Shaping a nanobody against a DUF1858 domain

The surface this nanobody covers is mostly helical, with loops and a short strand at its edges, and it mixes nonpolar side chains with polar and charged ones. It belongs to a DUF1858 domain-containing protein from Coprobacillaceae. All structures here are computed, so every effect on binding is a prediction and not a measurement.

The target sequence is: MNVVDFNMIVEINELLKEHNIDYNVHTIGGCASCGLELKQLGNDYPLDDIITLINQYLSTKWLKVIPQDDNPFYLIVLSKFD

The starting nanobody is: QVQLVESGGGLVQAGGSLRLSCAASGYTSSIKVMGWYRQAPGKERELVAGITSSSGLTYYADSVKGRFTISRDNAKNTVYLQMNSLKPEDTAVYYCAASDDYFIDYDYWGQGTQVTVSS

Residues are numbered sequentially along each chain, not by an antibody scheme. Every swap is made in the binder, on the best design so far, and is kept only if the variant ranks higher.

The first step changes Ser55 to Ile in CDR2, where the serine hydrogen-bonds to target Asp49 through both side chain and backbone. The variant ranks lower. It has no reliable pose, which suggests that, in this version of the loop, the hydroxyl helps hold the binder in place.

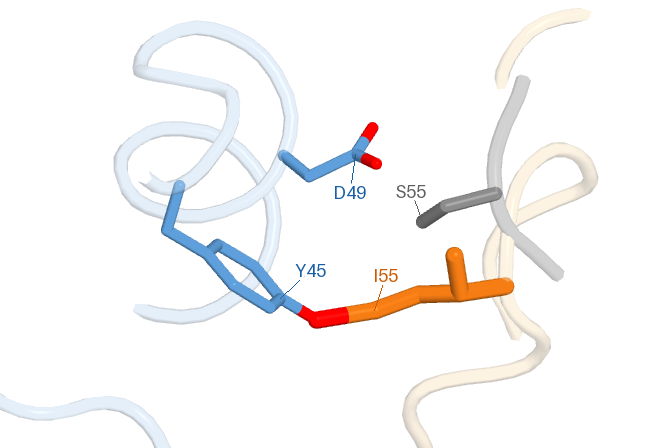
Ser55 to Ile beside target Tyr45 and Asp49, with the old side chain gray, the new one orange and target residues blue. Each close-up shows one of several predicted models, with close polar atoms joined by dashes; the text goes by what most predictions agree on, which may be fewer bonds.

The second step combines Ser54 to Ile in CDR2 with Tyr102 to Gly and Asp105 to Asn in CDR3. Ser54 hydrogen-bonds to target Asp49, Tyr102 to target Asp48 and Asn55, and Asp105 forms a salt bridge with target Lys64. The calculation favors the combination, and all three swaps are kept. Ile54 rests against target Asp49, Gly102 only grazes the target, and Asn105 has no steady partner. Elsewhere, binder Lys32 gains a salt bridge to target Asp48, perhaps because the tyrosine has made way. This step alone cannot apportion the credit.

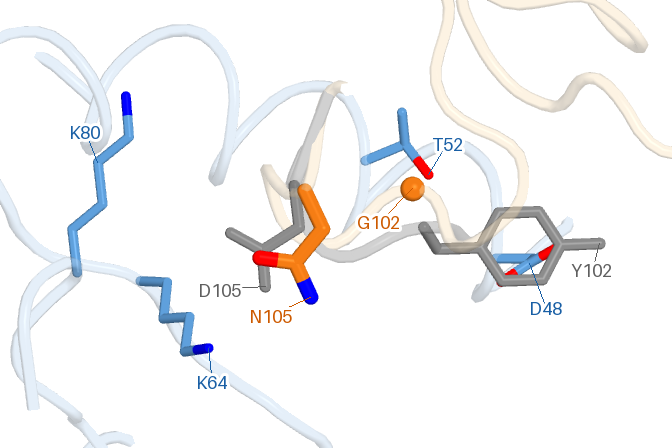
Tyr102 to Gly and Asp105 to Asn, with target Asp48, Thr52, Lys64 and Lys80.

Next, Gly102 to Tyr restores the ring where glycine lightly touches target Thr52 and Asn55. The result is a predicted loss. Tyrosine lies against target Asp48 without its earlier hydrogen bonds. The reversal isolates glycine as the preferred residue of the two, possibly because it leaves CDR3 room to settle.

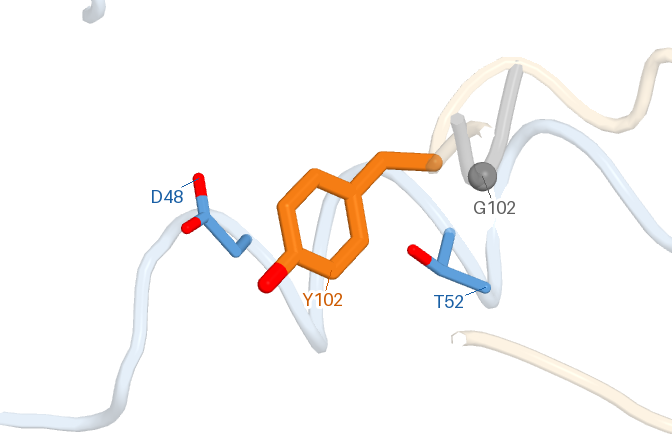
Gly102 to Tyr, with target Asp48 and Thr52.

Leu57 to Ile alters a CDR2 residue nestled among target His19, Ile21, Tyr45, Asp49 and Leu53. By the model, this variant is far less likely to bind. No convincing pose emerges. The two side chains are equal in size and both nonpolar, so shape is the likely cause: isoleucine branches closer to the backbone.

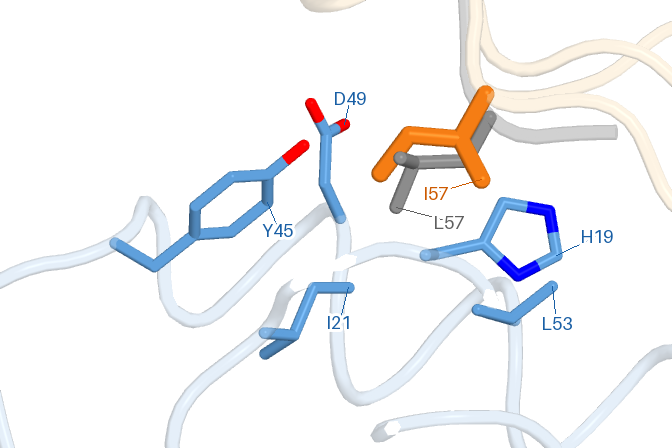
Leu57 to Ile among target His19, Ile21, Tyr45, Asp49 and Leu53.

Tyr59 to Ile replaces a CDR2 ring that lies against target Leu15, Gln56, Tyr57 and Thr60. The swap is strongly disfavored. The binder cannot be placed with confidence, probably because a short, branched side chain cannot span the patch that the ring covers.

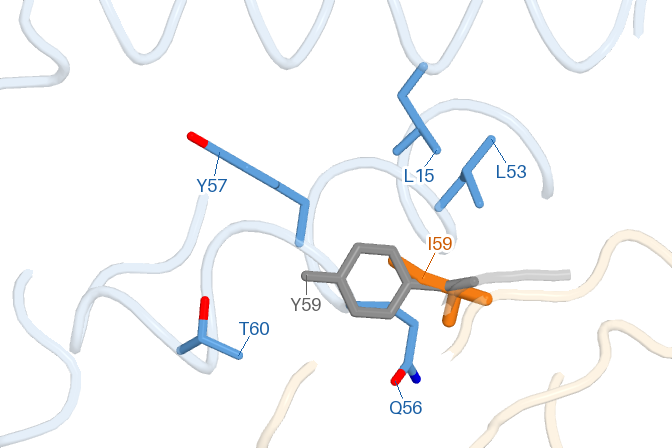
Tyr59 to Ile, with target Leu15, Leu53, Gln56, Tyr57 and Thr60.

Gly50 to Lys adds a long, charged side chain where CDR2 just brushes target Gln56. A large predicted loss follows. There is no dependable pose to inspect, but lysine plausibly crowds the target helix and buries a charge without a partner.

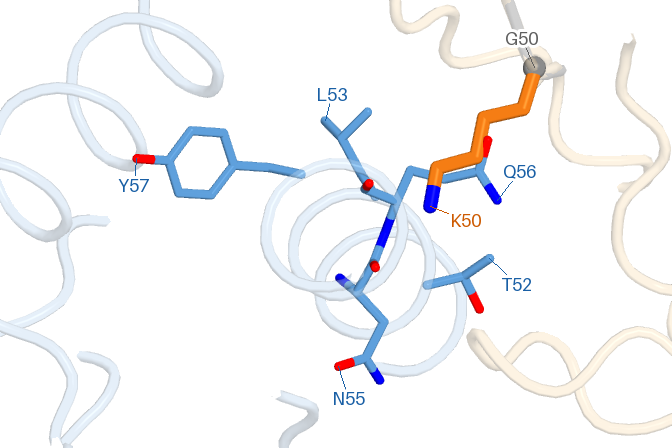
Gly50 to Lys laid onto the earlier design's pose, near target Thr52, Leu53, Asn55, Gln56 and Tyr57.

Gly50 to Ala adds a methyl group at the same spot opposite target Gln56. This design ranks higher and becomes the best so far. Alanine now sits against the glutamine, apparently filling a gap too small for lysine.

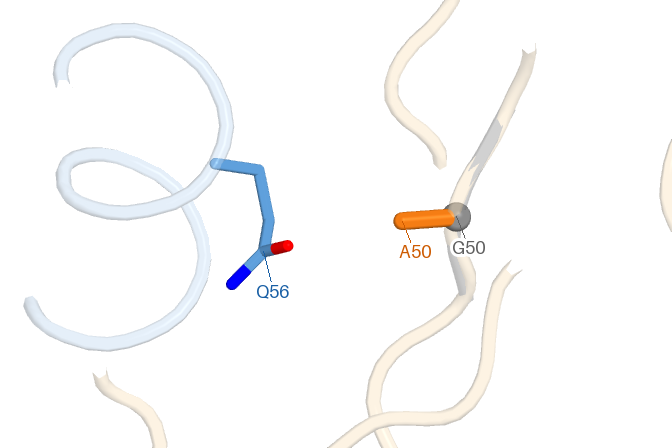
Gly50 to Ala beside target Gln56.

Tyr59 to Asn puts a small amide in place of the ring that covers target Leu15, Gln56, Tyr57 and Thr60. The modelled interaction gets much weaker, and no trustworthy pose remains. With both a polar and a nonpolar replacement disfavored, the broad ring seems to be what matters.

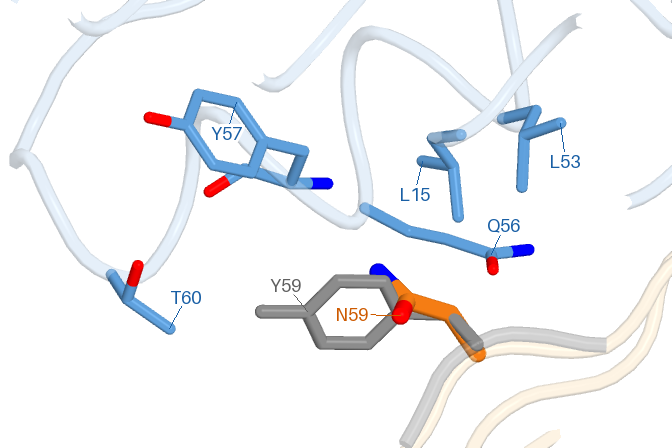
Tyr59 to Asn, with target Leu15, Leu53, Gln56, Tyr57 and Thr60.

The ninth step applies Ser55 to Ile to the best design so far, whose serine hydrogen-bonds to target Tyr45 and Asp49. It brings a large predicted gain and is carried forward. Ile55 presses against target Tyr45, Pro46 and Asp49 and keeps the backbone hydrogen bond to Asp49, while binder Ile54 now reaches Pro46 too. The same swap ranks lower in the starting design, so its value depends on context. The adjacent isoleucines may form a joint nonpolar patch, although the other intervening swaps could also contribute.

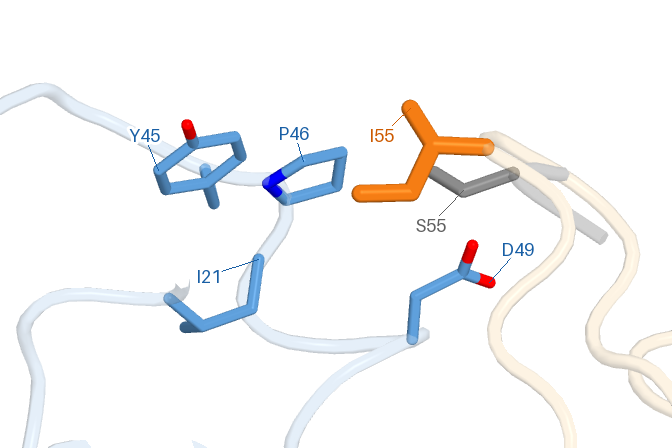
Ser55 to Ile, with target Ile21, Tyr45, Pro46 and Asp49.

Gly102 to Arg places a positive side chain where glycine skims target Thr52, Asn55 and Gln56. The calculation disfavors it. Arginine nevertheless makes a salt bridge to target Asp48 and touches target Ile51, Thr52 and Pro67, while binder Ile104 changes partners. These added contacts do not explain the loss; as with tyrosine, bulk may disturb a loop shape that glycine allows.

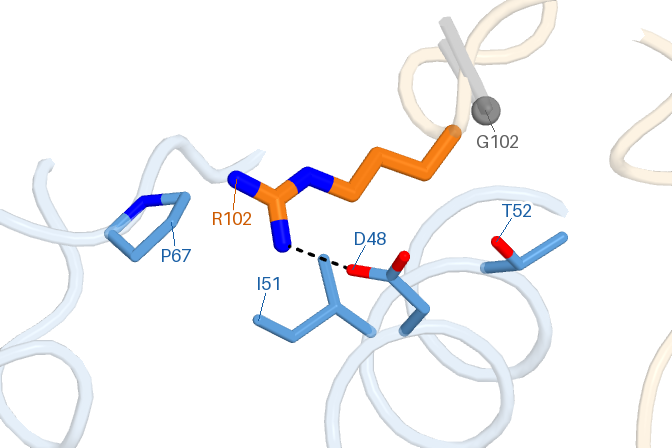
Gly102 to Arg, with target Asp48, Ile51, Thr52 and Pro67.

Leu57 to Tyr enlarges the residue now surrounded by target His19, Ile21, Asp49, Ile50 and Leu53. The variant ranks far lower. The binder adopts a different pose, with the new ring against target Gln56 and Tyr57, suggesting that the leucine's pocket cannot hold it.

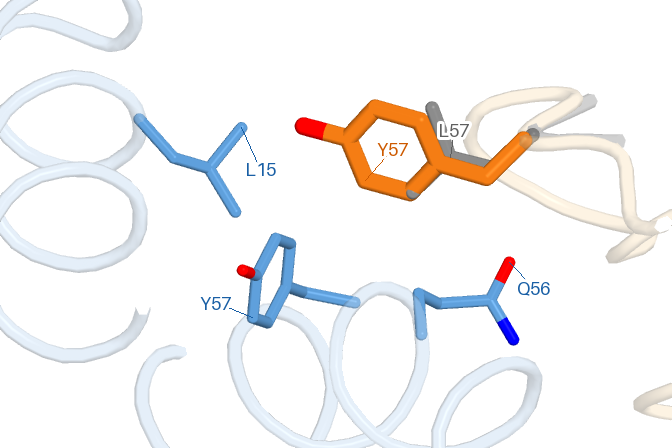
Leu57 to Tyr, with the old binder laid onto the new pose, near target Leu15, Gln56 and Tyr57.

Phe103 to Leu trims a CDR3 side chain that leans on target Ile66 in the strand. The ranking is essentially unchanged, so phenylalanine stays. Leucine makes the same contact, which implies that a nonpolar side chain suffices without a ring.

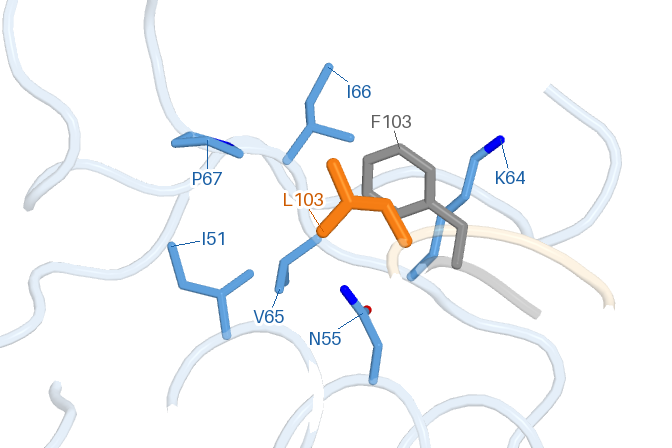
Phe103 to Leu, with target Ile51, Asn55 and Lys64 through Pro67.

Tyr106 to Arg changes a CDR3 residue that touches and hydrogen-bonds to target Gln56. Predicted binding stays about level, and tyrosine is retained. Arginine sits near the like charge of target Lys64, and binder Ile104 loses its contacts with target Ser59 and Lys80. That these changes cost so little suggests a forgiving part of the interface.

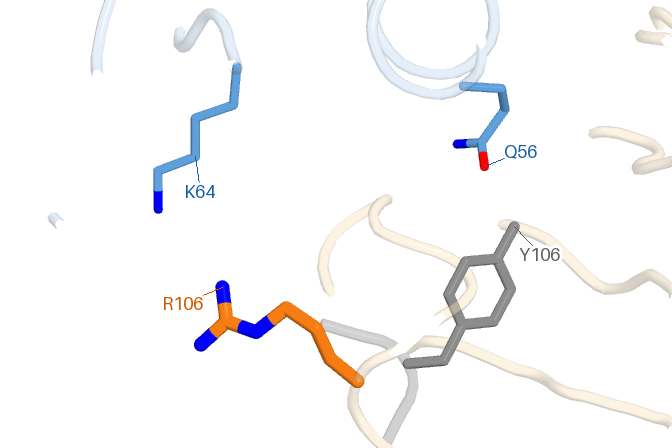
Tyr106 to Arg, with target Gln56 and Lys64.

Lys32 to Thr replaces the CDR1 residue that forms a salt bridge with target Asp48. The model makes binding much less likely and finds no secure pose. Threonine is short and neutral, so the missing charge pair is the probable cause.

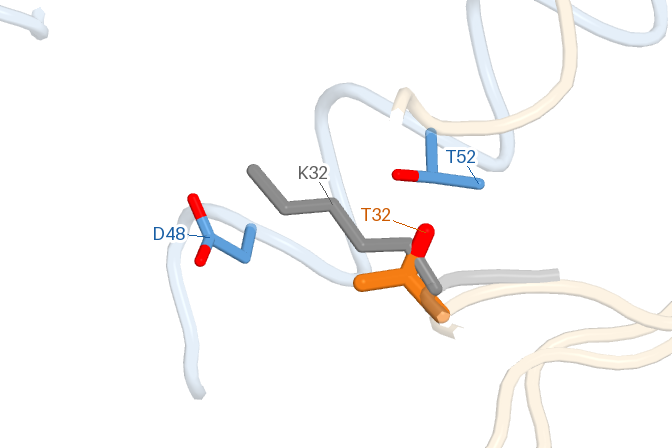
Lys32 to Thr laid onto the earlier design's pose, near target Asp48 and Thr52.

Another step combines Ile55 to Val, Gly56 to Glu and Leu57 to Trp. Ile55 covers target Tyr45, Pro46 and Asp49, Gly56 scarcely meets Asp49, and Leu57 occupies its pocket by target His19 and Leu53. Together they give a large predicted loss, with no reliable pose. Tryptophan may overfill the pocket, glutamate may repel Asp49, and valine may cover less surface, but their effects cannot be separated.

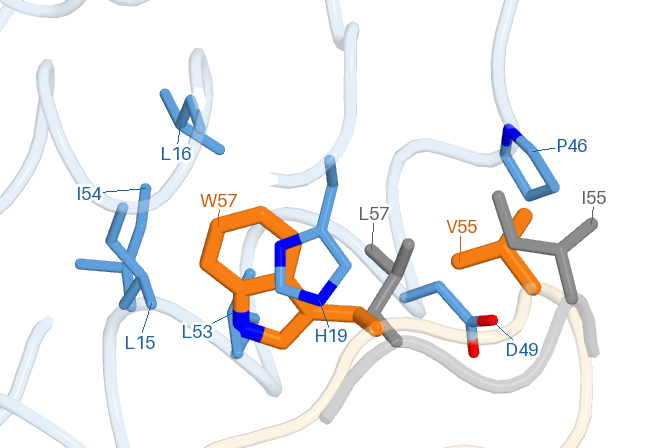
Leu57 to Trp and Ile55 to Val laid onto the earlier design's pose, near target Leu15, His19, Pro46, Asp49 and Leu53.

Ile104 to Gly removes a CDR3 side chain that rests on target Ser59 and Lys80. The modelled interaction gets stronger, and the swap is kept. Glycine makes only glancing contacts, but binder Asn105 gains a hydrogen bond to the backbone of target Lys80. A smaller, more flexible residue probably lets its neighbor approach.

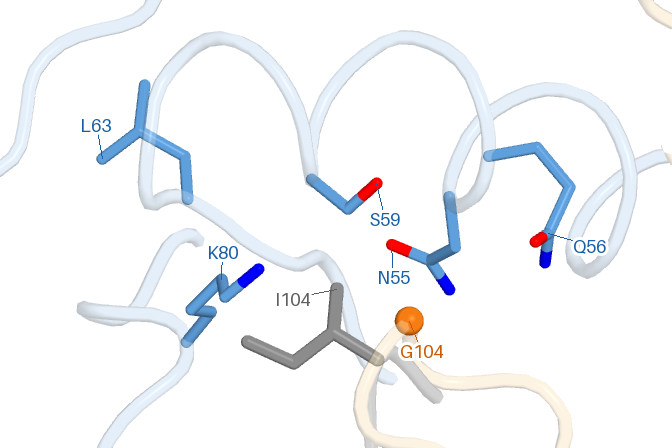
Ile104 to Gly, with target Asn55, Gln56, Ser59, Leu63 and Lys80.

This design is the best overall, ranking far higher than the start with a confidently predicted interface. It carries Gly50 to Ala, Ser54 to Ile, Ser55 to Ile, Tyr102 to Gly, Ile104 to Gly and Asp105 to Asn.

Its sequence is: QVQLVESGGGLVQAGGSLRLSCAASGYTSSIKVMGWYRQAPGKERELVAAITSIIGLTYYADSVKGRFTISRDNAKNTVYLQMNSLKPEDTAVYYCAASDDGFGNYDYWGQGTQVTVSS

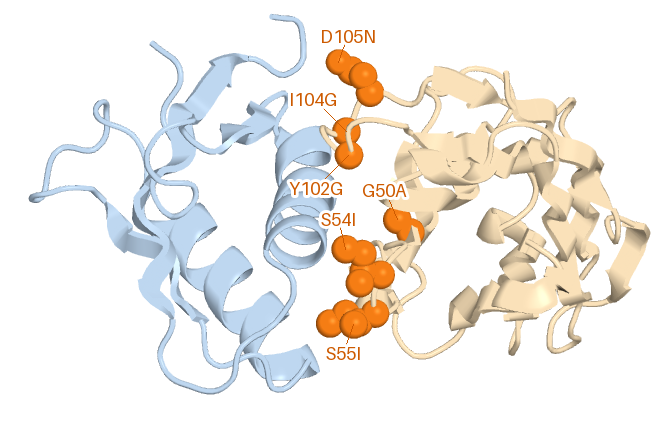
The whole final complex, with the target pale blue, the binder pale orange and side chains that differ from the start as orange spheres.

Against this target, the predictions favor a closely fitted CDR2: leucine at binder position 57 for the pocket by target His19, Ile21 and Leu53, tyrosine at 59 across target Leu15, Gln56 and Tyr57, and a small alanine at 50 against target Gln56. Isoleucine at 55 suits target Tyr45 and Pro46 once the earlier swaps, including binder Ile54, are present, while backbone hydrogen bonds engage target Asp49. In CDR1, they favor lysine at 32 opposite target Asp48.

In CDR3, the predictions favor glycine at 102 and 104, accept either phenylalanine or leucine at 103, and tolerate arginine at 106. They disfavor reshaping or enlarging binder Leu57, removing the ring at 59 or the charge at 32, and placing long or bulky side chains at 50 or 102, even where these add contacts.